Editing a nanobody against a bacterial DUF488 domain protein

The surface this nanobody covers on its target, a bacterial DUF488 domain-containing protein, is a loop with helix on either side. The loop mixes greasy side chains with acidic ones, and the neighboring helices add leucines and arginines. All the structures here are computed, and so are the verdicts on binding drawn from them; nothing is measured.

Target sequence: MIYTIGHSSHEPDALLTLLRRHGVTAVADVRSQPYSRRFPHYSRKALKGWLQEQGIAYVFLGRELGGRSADPDHYDETGRVDYGKLAASEPFRSGIDRLRQGMAAYRIALLCAERDPLDCHRGLLIAPRLQEAGVEVGHILADGGLEPHRQTEERLLSLLGLADDLFGEPRAQRLMLAYRRRAEEAAYRKPTGGRP

Starting nanobody: QVQLVESGGGLVQAGGSLRLSCAASGITFRINAMGWYRQAPGKERELVAGIYIKSDITYYADSVKGRFTISRDNAKNTVYLQMNSLKPEDTAVYYCAAMVKIPVPQYYWGQGTQVTVSS

The predicted pose of the binder on its target:
């Protein structure tokens, strides 16, 4: 199983308690921009150093598994990142392969900022691709519980009013539409005009 | 009592356009989806277009994709069907439907509005 967690506004000790409750031994940082002005202890260097002091491995995978891209072809006409194109990219496939290989030695948690996986590419991009590769995914909750990603998918369908088949559409098609619709709301968008 | 009132039907030449409206009233519970169905003489009623109220996600039958657009007014319980590039085979009675799940799907129907497309 791959775990995920959002650092949100957690104090460092609270995050550590959550990670240890689930036996996490490695953190894969999947933030494209691994910095936090609001919470400086979650910036990449500080977080890495602190986790290593606590005996937890750290790897940065924001280039491979981040929710942004340096490739302009990975964006739609509105400047929003296209998760389908990210998922098909070589860096993303390499990142998934690294996670699958690391599972032999580590209990891995993916780290993002957002509290809810449905507000983050960890839930809308990475988790569904791990499931397609035969890897179960669980989201660590702030209360210490674990939400299996299949339950997160039911929550996504309910959020969008797609839990029931009202037009003769199979669940798989409704789920694909739900991911696409939610990504339109949550995925990174380049600033329009972009220039001083 | 849930009531669906359709308007906007009529006679139009092939290649023309019509806009159907459906106003829903008397709703005491949540509507999950609204849609348009049609029935041509001697044929079964078929789904044309639908919209999920919570998300505004739309569905279209293959025969109308790219020509018909379903939309709704968020401030009103009103759904629209913009029908462009009309063909004689679009001739039918068009029905508005509201769909709810309690605990099985239930459908509420309007009386229908005739659309006739002449060649």
């Amino acid at each position: 199983m791959i775990y995920t967690i959002g650092h949100s506004s957690h104090e460092p000790d609270a995050l550590l308690t959550l990670l240890r409750r689930h036996g996490v031994t490695a953190v894969a940082d999947v933030r494209s921009q691994p910095y936090s002005r609001r919470f400086p202890h979650y910036s990449r260097k500080a977080l890495k150093g602190w986790l290593q002091e606590q005996g937890i491995a750290y790897v940065f995978l924001g280039r491979e598994l981040g929710g942004r891209s340096a490739d302009p072809d990975h964006y739609d006409e509105t400047g929003r990142v296209d998760y389908g194109k990210l998922a098909a990219s070589e860096p993303f496939r390499s990142g998934i392969d690294r996670l699958r290989q690391g599972m032999a030695a580590y209990r891995i948690a993916l780290l993002c900022a957002e509290r809810d996986p449905l507000d983050c590419h960890r839930g809308l991009l990475i988790a569904p691709r791990l499931q397609e590769a035969g890897v179960e995914v669980g989201h660590i909750l702030a209360d210490g519980g674990l939400e299996p990603h299949r339950q997160t998918e039911e929550r996504l369908l309910s959020l969008l009013g797609l839990a029931d088949d009202l037009f003769g559409e199979p669940r798989a098609q409704r789920l694909m539409l739900a991911y696409r619709r939610r990504a339109e709301e949550a995925a990174y968008r380049k600033p329009t005009g972009g220039r001083p | 009592q849930v009531q669906l009132v359709e308007s906007g039907g009529g006679l139009v030449q092939a290649g023309g356009s019509l806009r159907l409206s459906c106003a829903a009233s008397g709703i005491t519970f949540r509507i999950n989806a609204m849609g348009w169905y049609r029935q041509a003489p001697g044929k079964e009623r078929e789904l044309v277009a639908g919209i999920y109220i919570k998300s505004d996600i739309t569905y279209y039958a293959d025969s109308v994709k790219g020509r018909f657009t379903i939309s709704r007014d968020n401030a009103k319980n009103t759904v629209y069907l913009q029908m462009n590039s009309l063909k004689p085979e679009d001739t039918a009675v068009y029905y508005c439907a509201a769909m709810v799940k309690i605990p099985v799907p239930q459908y509420y129907w309007g009386q229908g509005t005739q659309v006739t497309v002449s060649s």

Numbering runs sequentially along each chain and follows no antibody scheme. At the start, the target's Phe167 is surrounded by the binder's Ala33 (CDR1), Leu47 (framework), Tyr52 and Tyr59 (CDR2), and Met99 (CDR3). The binder's Lys54 and Ser55 hydrogen-bond to the target's backbone, and its Lys101 pairs with the target's Asp164. Each candidate is built on the best design so far and compared with it.

The first candidate combines Asn32Ile in CDR1 with Ser55Gln in CDR2, and is predicted to bind less well than the starting design. Asn32 only grazes the target's Leu166, while Ser55 lies against the target's Leu160 and hydrogen-bonds to its backbone. The edited binder cannot be placed with confidence, so there are no new contacts to read and no way to divide the blame.

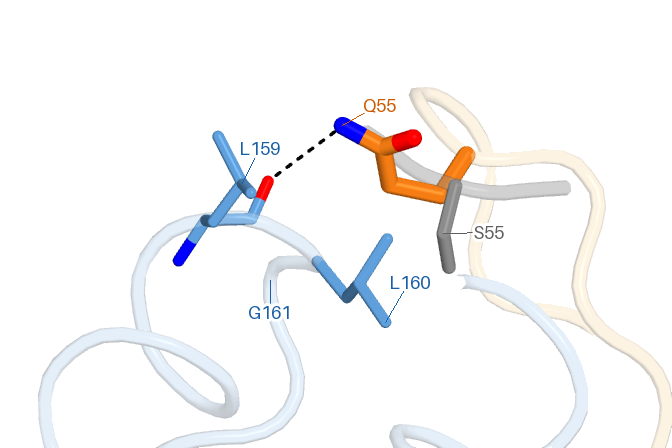
Ser55Gln near the target's Leu159, Leu160 and Gly161, with the old side chain in gray, the new one in orange and target residues in blue. The close-ups each come from a single predicted structure, whose polar contacts are dashed; the description keeps to bonds found in a majority of the models.

With Ile51Trp in CDR2 and Lys101Arg in CDR3, the binder is expected to bind worse. Ile51 has only a marginal contact with the target's Phe167, and Lys101 makes the salt bridge to Asp164. Arginine keeps the charge but changes its geometry, and tryptophan needs much more room. Either could matter, as the model gives no reliable arrangement.

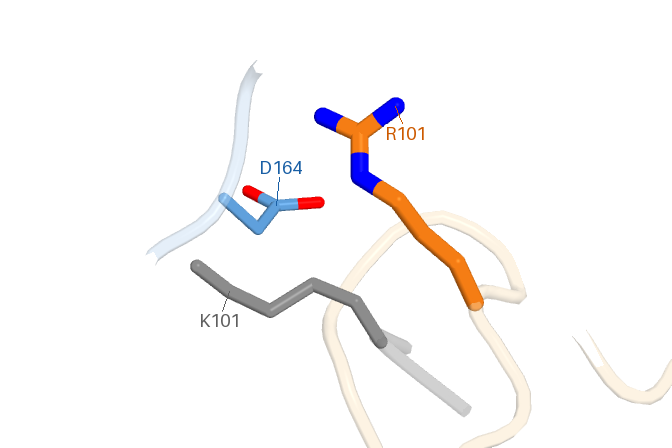
Lys101Arg beside the target's Asp164.

Ser55Asp on its own is predicted to hurt binding, and leaves the binder's placement uncertain. Serine donates a hydrogen bond to the backbone of the target's Leu160, something a charged aspartate side chain cannot do. That loss may outweigh any attraction to the target's nearby Arg181.

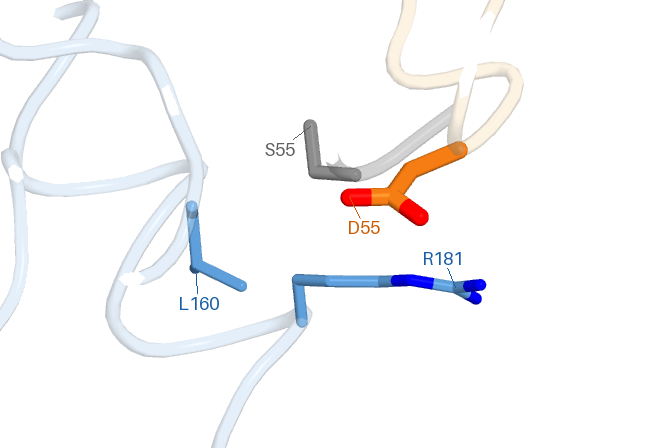
Ser55Asp with the target's Leu160 and Arg181.

Asp56Gly in CDR2 together with Met99Phe falls short of the best design so far in computed binding. Asp56 has no consistent contact with the target, whereas Met99 rests against Phe167. No dependable complex emerges. A rigid ring may fit less easily than methionine, or glycine may loosen CDR2.

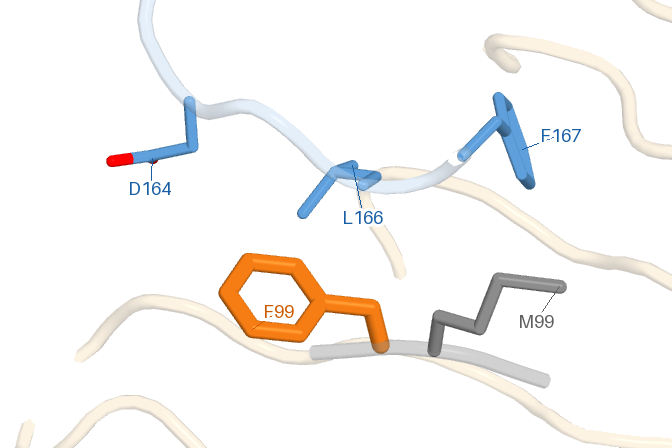
Met99Phe near the target's Asp164, Leu166 and Phe167.

Once Gly50Ser and Tyr52Gln are introduced in CDR2, the modelled interaction weakens. Gly50 just brushes the target's Phe167. Tyr52 lies across Leu162, Leu166 and Phe167 and hydrogen-bonds to Glu169, and glutamine has no comparable flat face. That is a reasonable suspect, but the edits come together and the new binding mode is unresolved.

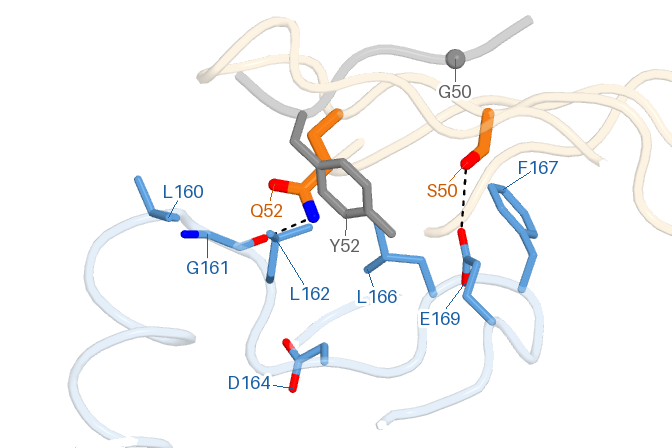
Tyr52Gln and Gly50Ser by the target loop, including Leu162, Leu166, Phe167 and Glu169.

Gly50Asp with Ser55Asn is predicted to make a far poorer binder. The first puts a charge where glycine skims the target's hydrophobic Phe167, and the second replaces the hydroxyl that bonds to the Leu160 backbone. With no trustworthy structure, their separate costs are unknown.

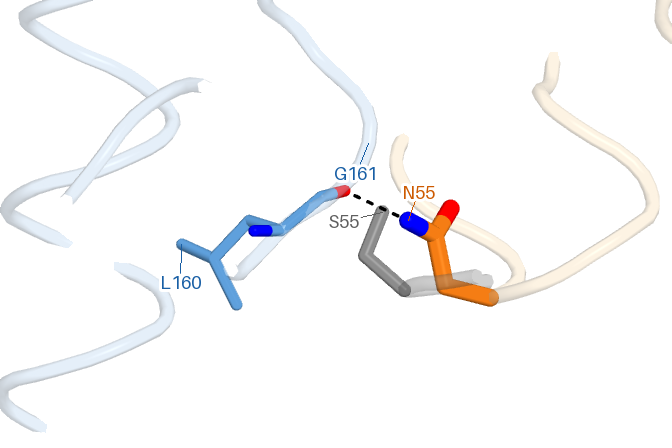
Ser55Asn next to the target's Leu160 and Gly161.

With Ala33Val in place, the binder is expected to bind worse. The alanine methyl already touches the target's Phe167, and the valine version finds no convincing fit. More hydrophobic surface helps only where there is room, and I would infer that the two extra carbons crowd the ring.

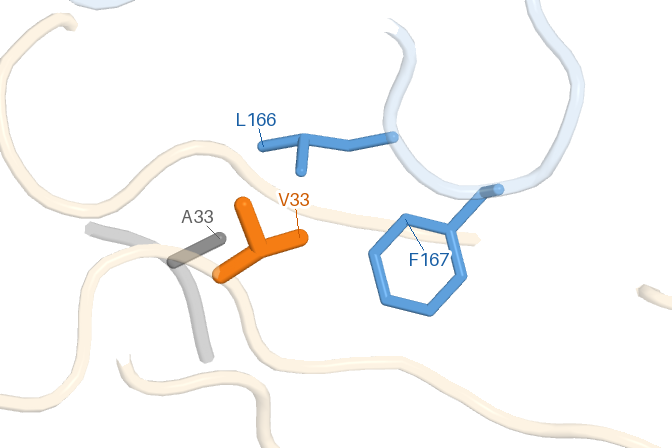
Ala33Val facing the target's Leu166 and Phe167.

Gly50Trp alone is predicted to hurt binding badly. The faint contact between glycine and the target's Phe167 might look like a gap to fill, yet with tryptophan the model cannot settle on a complex. More likely, the absence of a side chain is what leaves space for the target's ring.

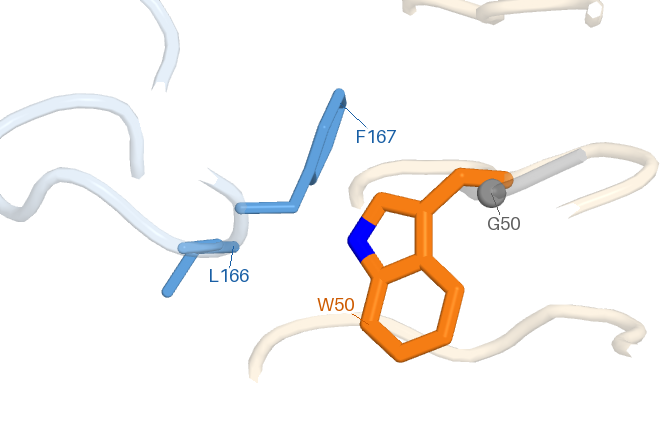
Gly50Trp near the target's Leu166 and Phe167.

For Ala33Gly, computed binding is better than that of the best design so far. Where alanine presses on the target's Phe167, glycine only lightly meets Leu166 and Phe167, so added contact at this position does not explain the gain. Taken with the valine result, it suggests that the target loop seats more comfortably with less in its way. Gly33 is carried forward.

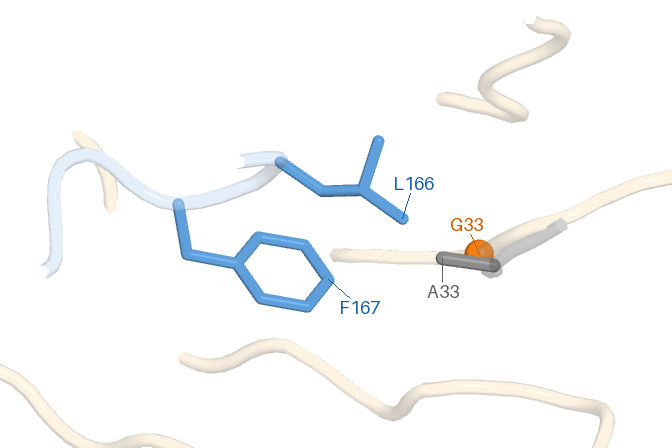
Ala33Gly with the target's Leu166 and Phe167.

Once Tyr52Arg is introduced, the modelled interaction weakens sharply and the binder has no well-defined position. Tyrosine covers the target's Leu162, Leu166 and Phe167. There are acidic residues nearby, but a flexible, charged side chain is probably a poor substitute for a ring on that greasy patch.

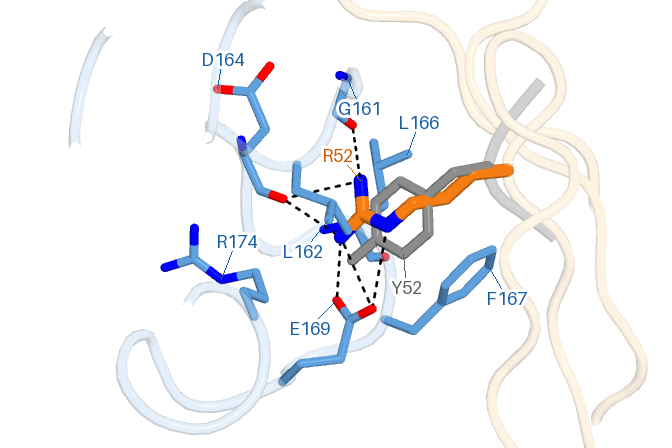
Tyr52Arg among the target's Leu162, Asp164, Leu166, Phe167 and Glu169.

Tyr52Phe with Ile57Ala, both in CDR2, is predicted to give an inferior binder. Phenylalanine keeps the contacts with the target's Leu162, Leu166 and Phe167. In the Gly33 design, Ile57 reaches Leu162, Leu177 and Arg181, while alanine retains only Leu162. The visible loss is therefore at position 57, although the missing tyrosine hydroxyl could also count.

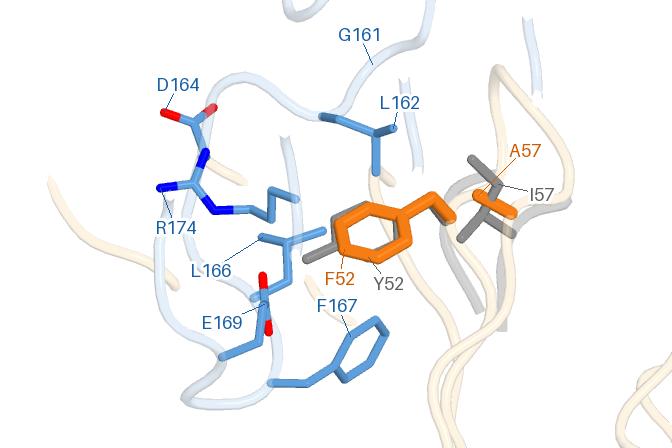
Tyr52Phe and Ile57Ala by the target's Leu162, Leu166, Phe167 and Glu169.

With Asn32His and Ser55Val, the binder is expected to bind much worse. Asn32 now sits against the target's Leu166, and Ser55 still bonds to the Leu160 backbone, which valine's side chain cannot do. The predicted structure is too uncertain to show what either replacement touches.

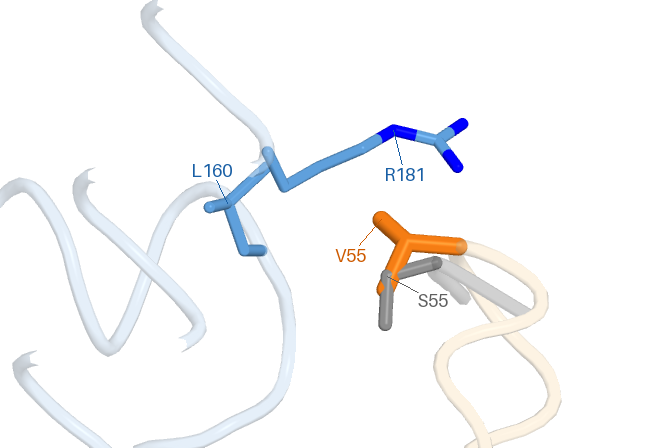
Ser55Val near the target's Leu160 and Arg181.

Tyr52Ile with Ser55Ile is predicted to hurt binding severely, with no credible docking. The pair removes both the ring over the target's Leu162, Leu166 and Phe167 and the hydroxyl at Leu160. Simply offering hydrophobic side chains to hydrophobic neighbors is apparently not enough.

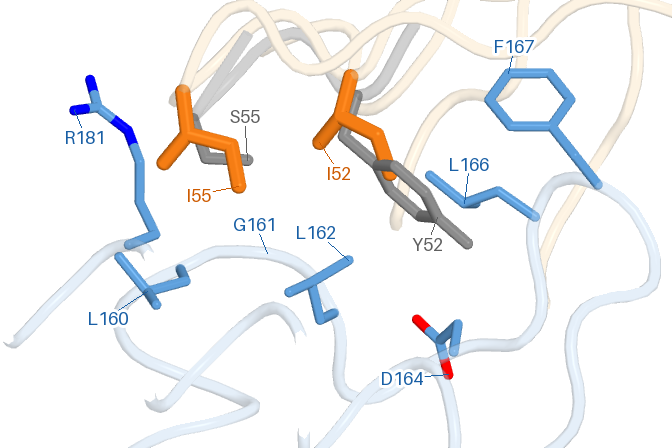
Tyr52Ile and Ser55Ile near the target's Leu160, Leu162, Leu166, Phe167 and Arg181.

Gly50Gln with Ile51Asn falls far below the best design so far in computed binding. Both original residues have only slight contact with the target's Phe167, and the edited binder is not reliably placed. Asparagine may disturb the nanobody's own packing, but it is notable that every candidate with a side chain at position 50 has lost.

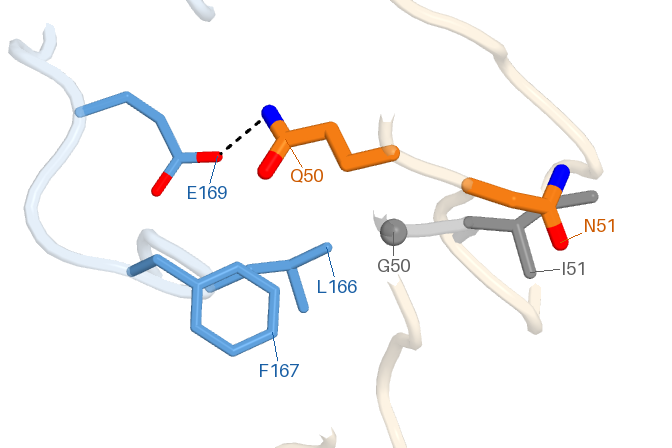
Gly50Gln and Ile51Asn near the target's Leu166, Phe167 and Glu169.

Once Ser55Thr is introduced, the modelled interaction weakens. Threonine still touches the target's Leu160 and its main chain bonds to Arg181, but the hydrogen bond to the Leu160 backbone is gone. The binder's Lys54 also loses Leu160 and Gly161, and its Tyr59 loses Phe167. The added methyl may be nudging CDR2 out of position.

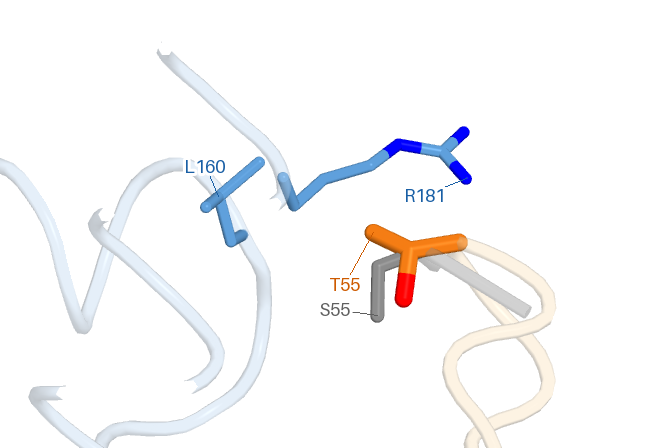
Ser55Thr with the target's Leu160 and Arg181.

Asn32Ile, this time alone, is predicted to make a superior binder. Isoleucine keeps the contact with the target's Leu166 and adds Asp164, and Pro105 in the binder's CDR3 now meets both. A nonpolar side chain seems a better neighbor for that leucine. The edit lost earlier in the company of Gln55 and Ala33, so a losing pair does not condemn both its members. Ile32 is carried forward alongside Gly33.

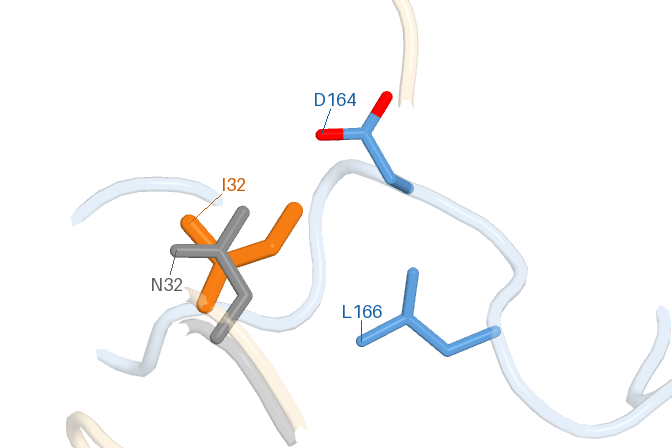
Asn32Ile beside the target's Asp164 and Leu166.

With Ser55Thr on this updated background, the binder is again expected to bind worse. Here threonine keeps all of serine's contacts, including the bond to the target's Leu160 backbone, while the binder's Lys54 switches its backbone partner from Ser158 to Leu159. These contacts do not explain the drop, and a lost hydrogen bond cannot be the whole story for threonine.

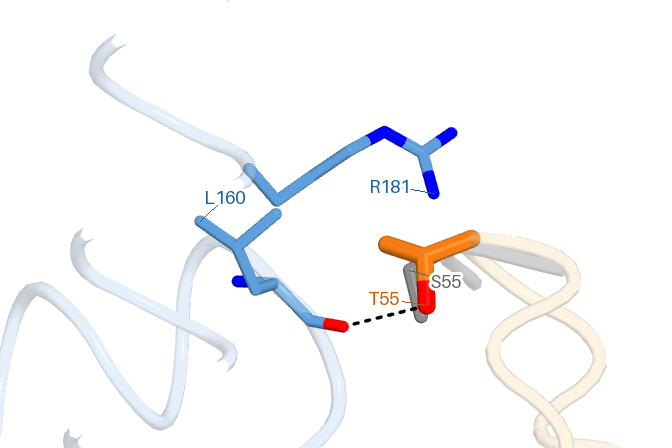
Ser55Thr in the Ile32 design, with the target's Leu160 and Arg181.

Ser55Arg with Tyr59Met is predicted to help binding. Arginine gives up the bond to the target's Leu160 backbone, but keeps the contact with that residue and the main-chain bond to Arg181. It also lies along Arg181 and forms a salt bridge with Glu185, which may offset the like charges of Arg181 and Arg182 close by. Met59 touches Phe167 and Glu169 as tyrosine did, and the binder's Tyr52 gains a hydrogen bond to the Leu166 backbone. The salt bridge is an attractive explanation, but neither edit is tried alone, so the credit belongs to the pair. Both are kept.

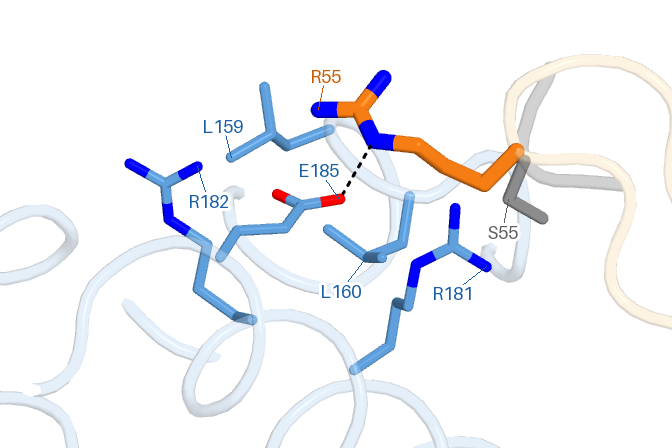
Ser55Arg with the target's Leu160, Arg181, Arg182 and Glu185.

That last candidate is the best overall. It carries Asn32Ile, Ala33Gly, Ser55Arg and Tyr59Met, has a confidently modelled interface, and is predicted to bind far better than the starting nanobody.

Final nanobody: QVQLVESGGGLVQAGGSLRLSCAASGITFRIIGMGWYRQAPGKERELVAGIYIKRDITMYADSVKGRFTISRDNAKNTVYLQMNSLKPEDTAVYYCAAMVKIPVPQYYWGQGTQVTVSS

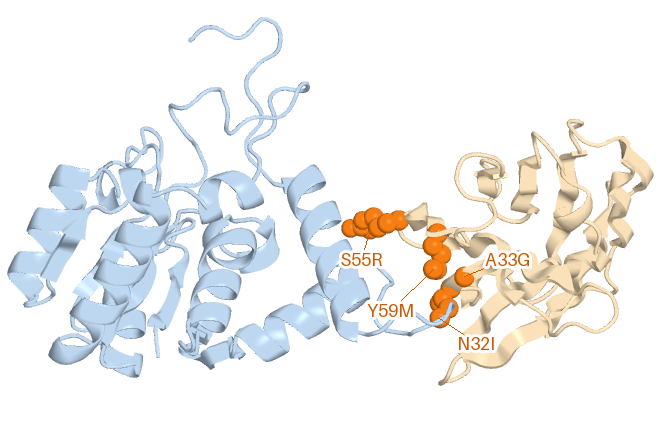
The final complex, with the target in pale blue, the binder in pale orange and the side chains that differ from the start as orange spheres.

For this target, the predictions favor a hydrophobic cradle for Leu162, Leu166 and Phe167 that leaves room for the Phe167 ring. On the binder, that means glycine at 33 and 50, tyrosine at 52 and isoleucine at 32, with Leu47, Ile57, Met59, Met99 and Pro105 supplying the remaining nonpolar contact. Around the rim, the binder's Lys101 pairs with the target's Asp164, Tyr52 bonds to Glu169, and Lys54, Tyr52 and Tyr107 bond to exposed target backbone, though most of these contacts are not tested separately. Position 55 does well either as serine, bonded to the Leu160 backbone, or as an arginine reaching Glu185 in the company of Met59.

The predictions argue against added bulk at 33 or 50, against giving up the ring at 52, and against aspartate or threonine at 55. Glutamine, asparagine, valine and isoleucine at 55, and alanine at 57, appear only in losing pairs, so the case against them is less direct.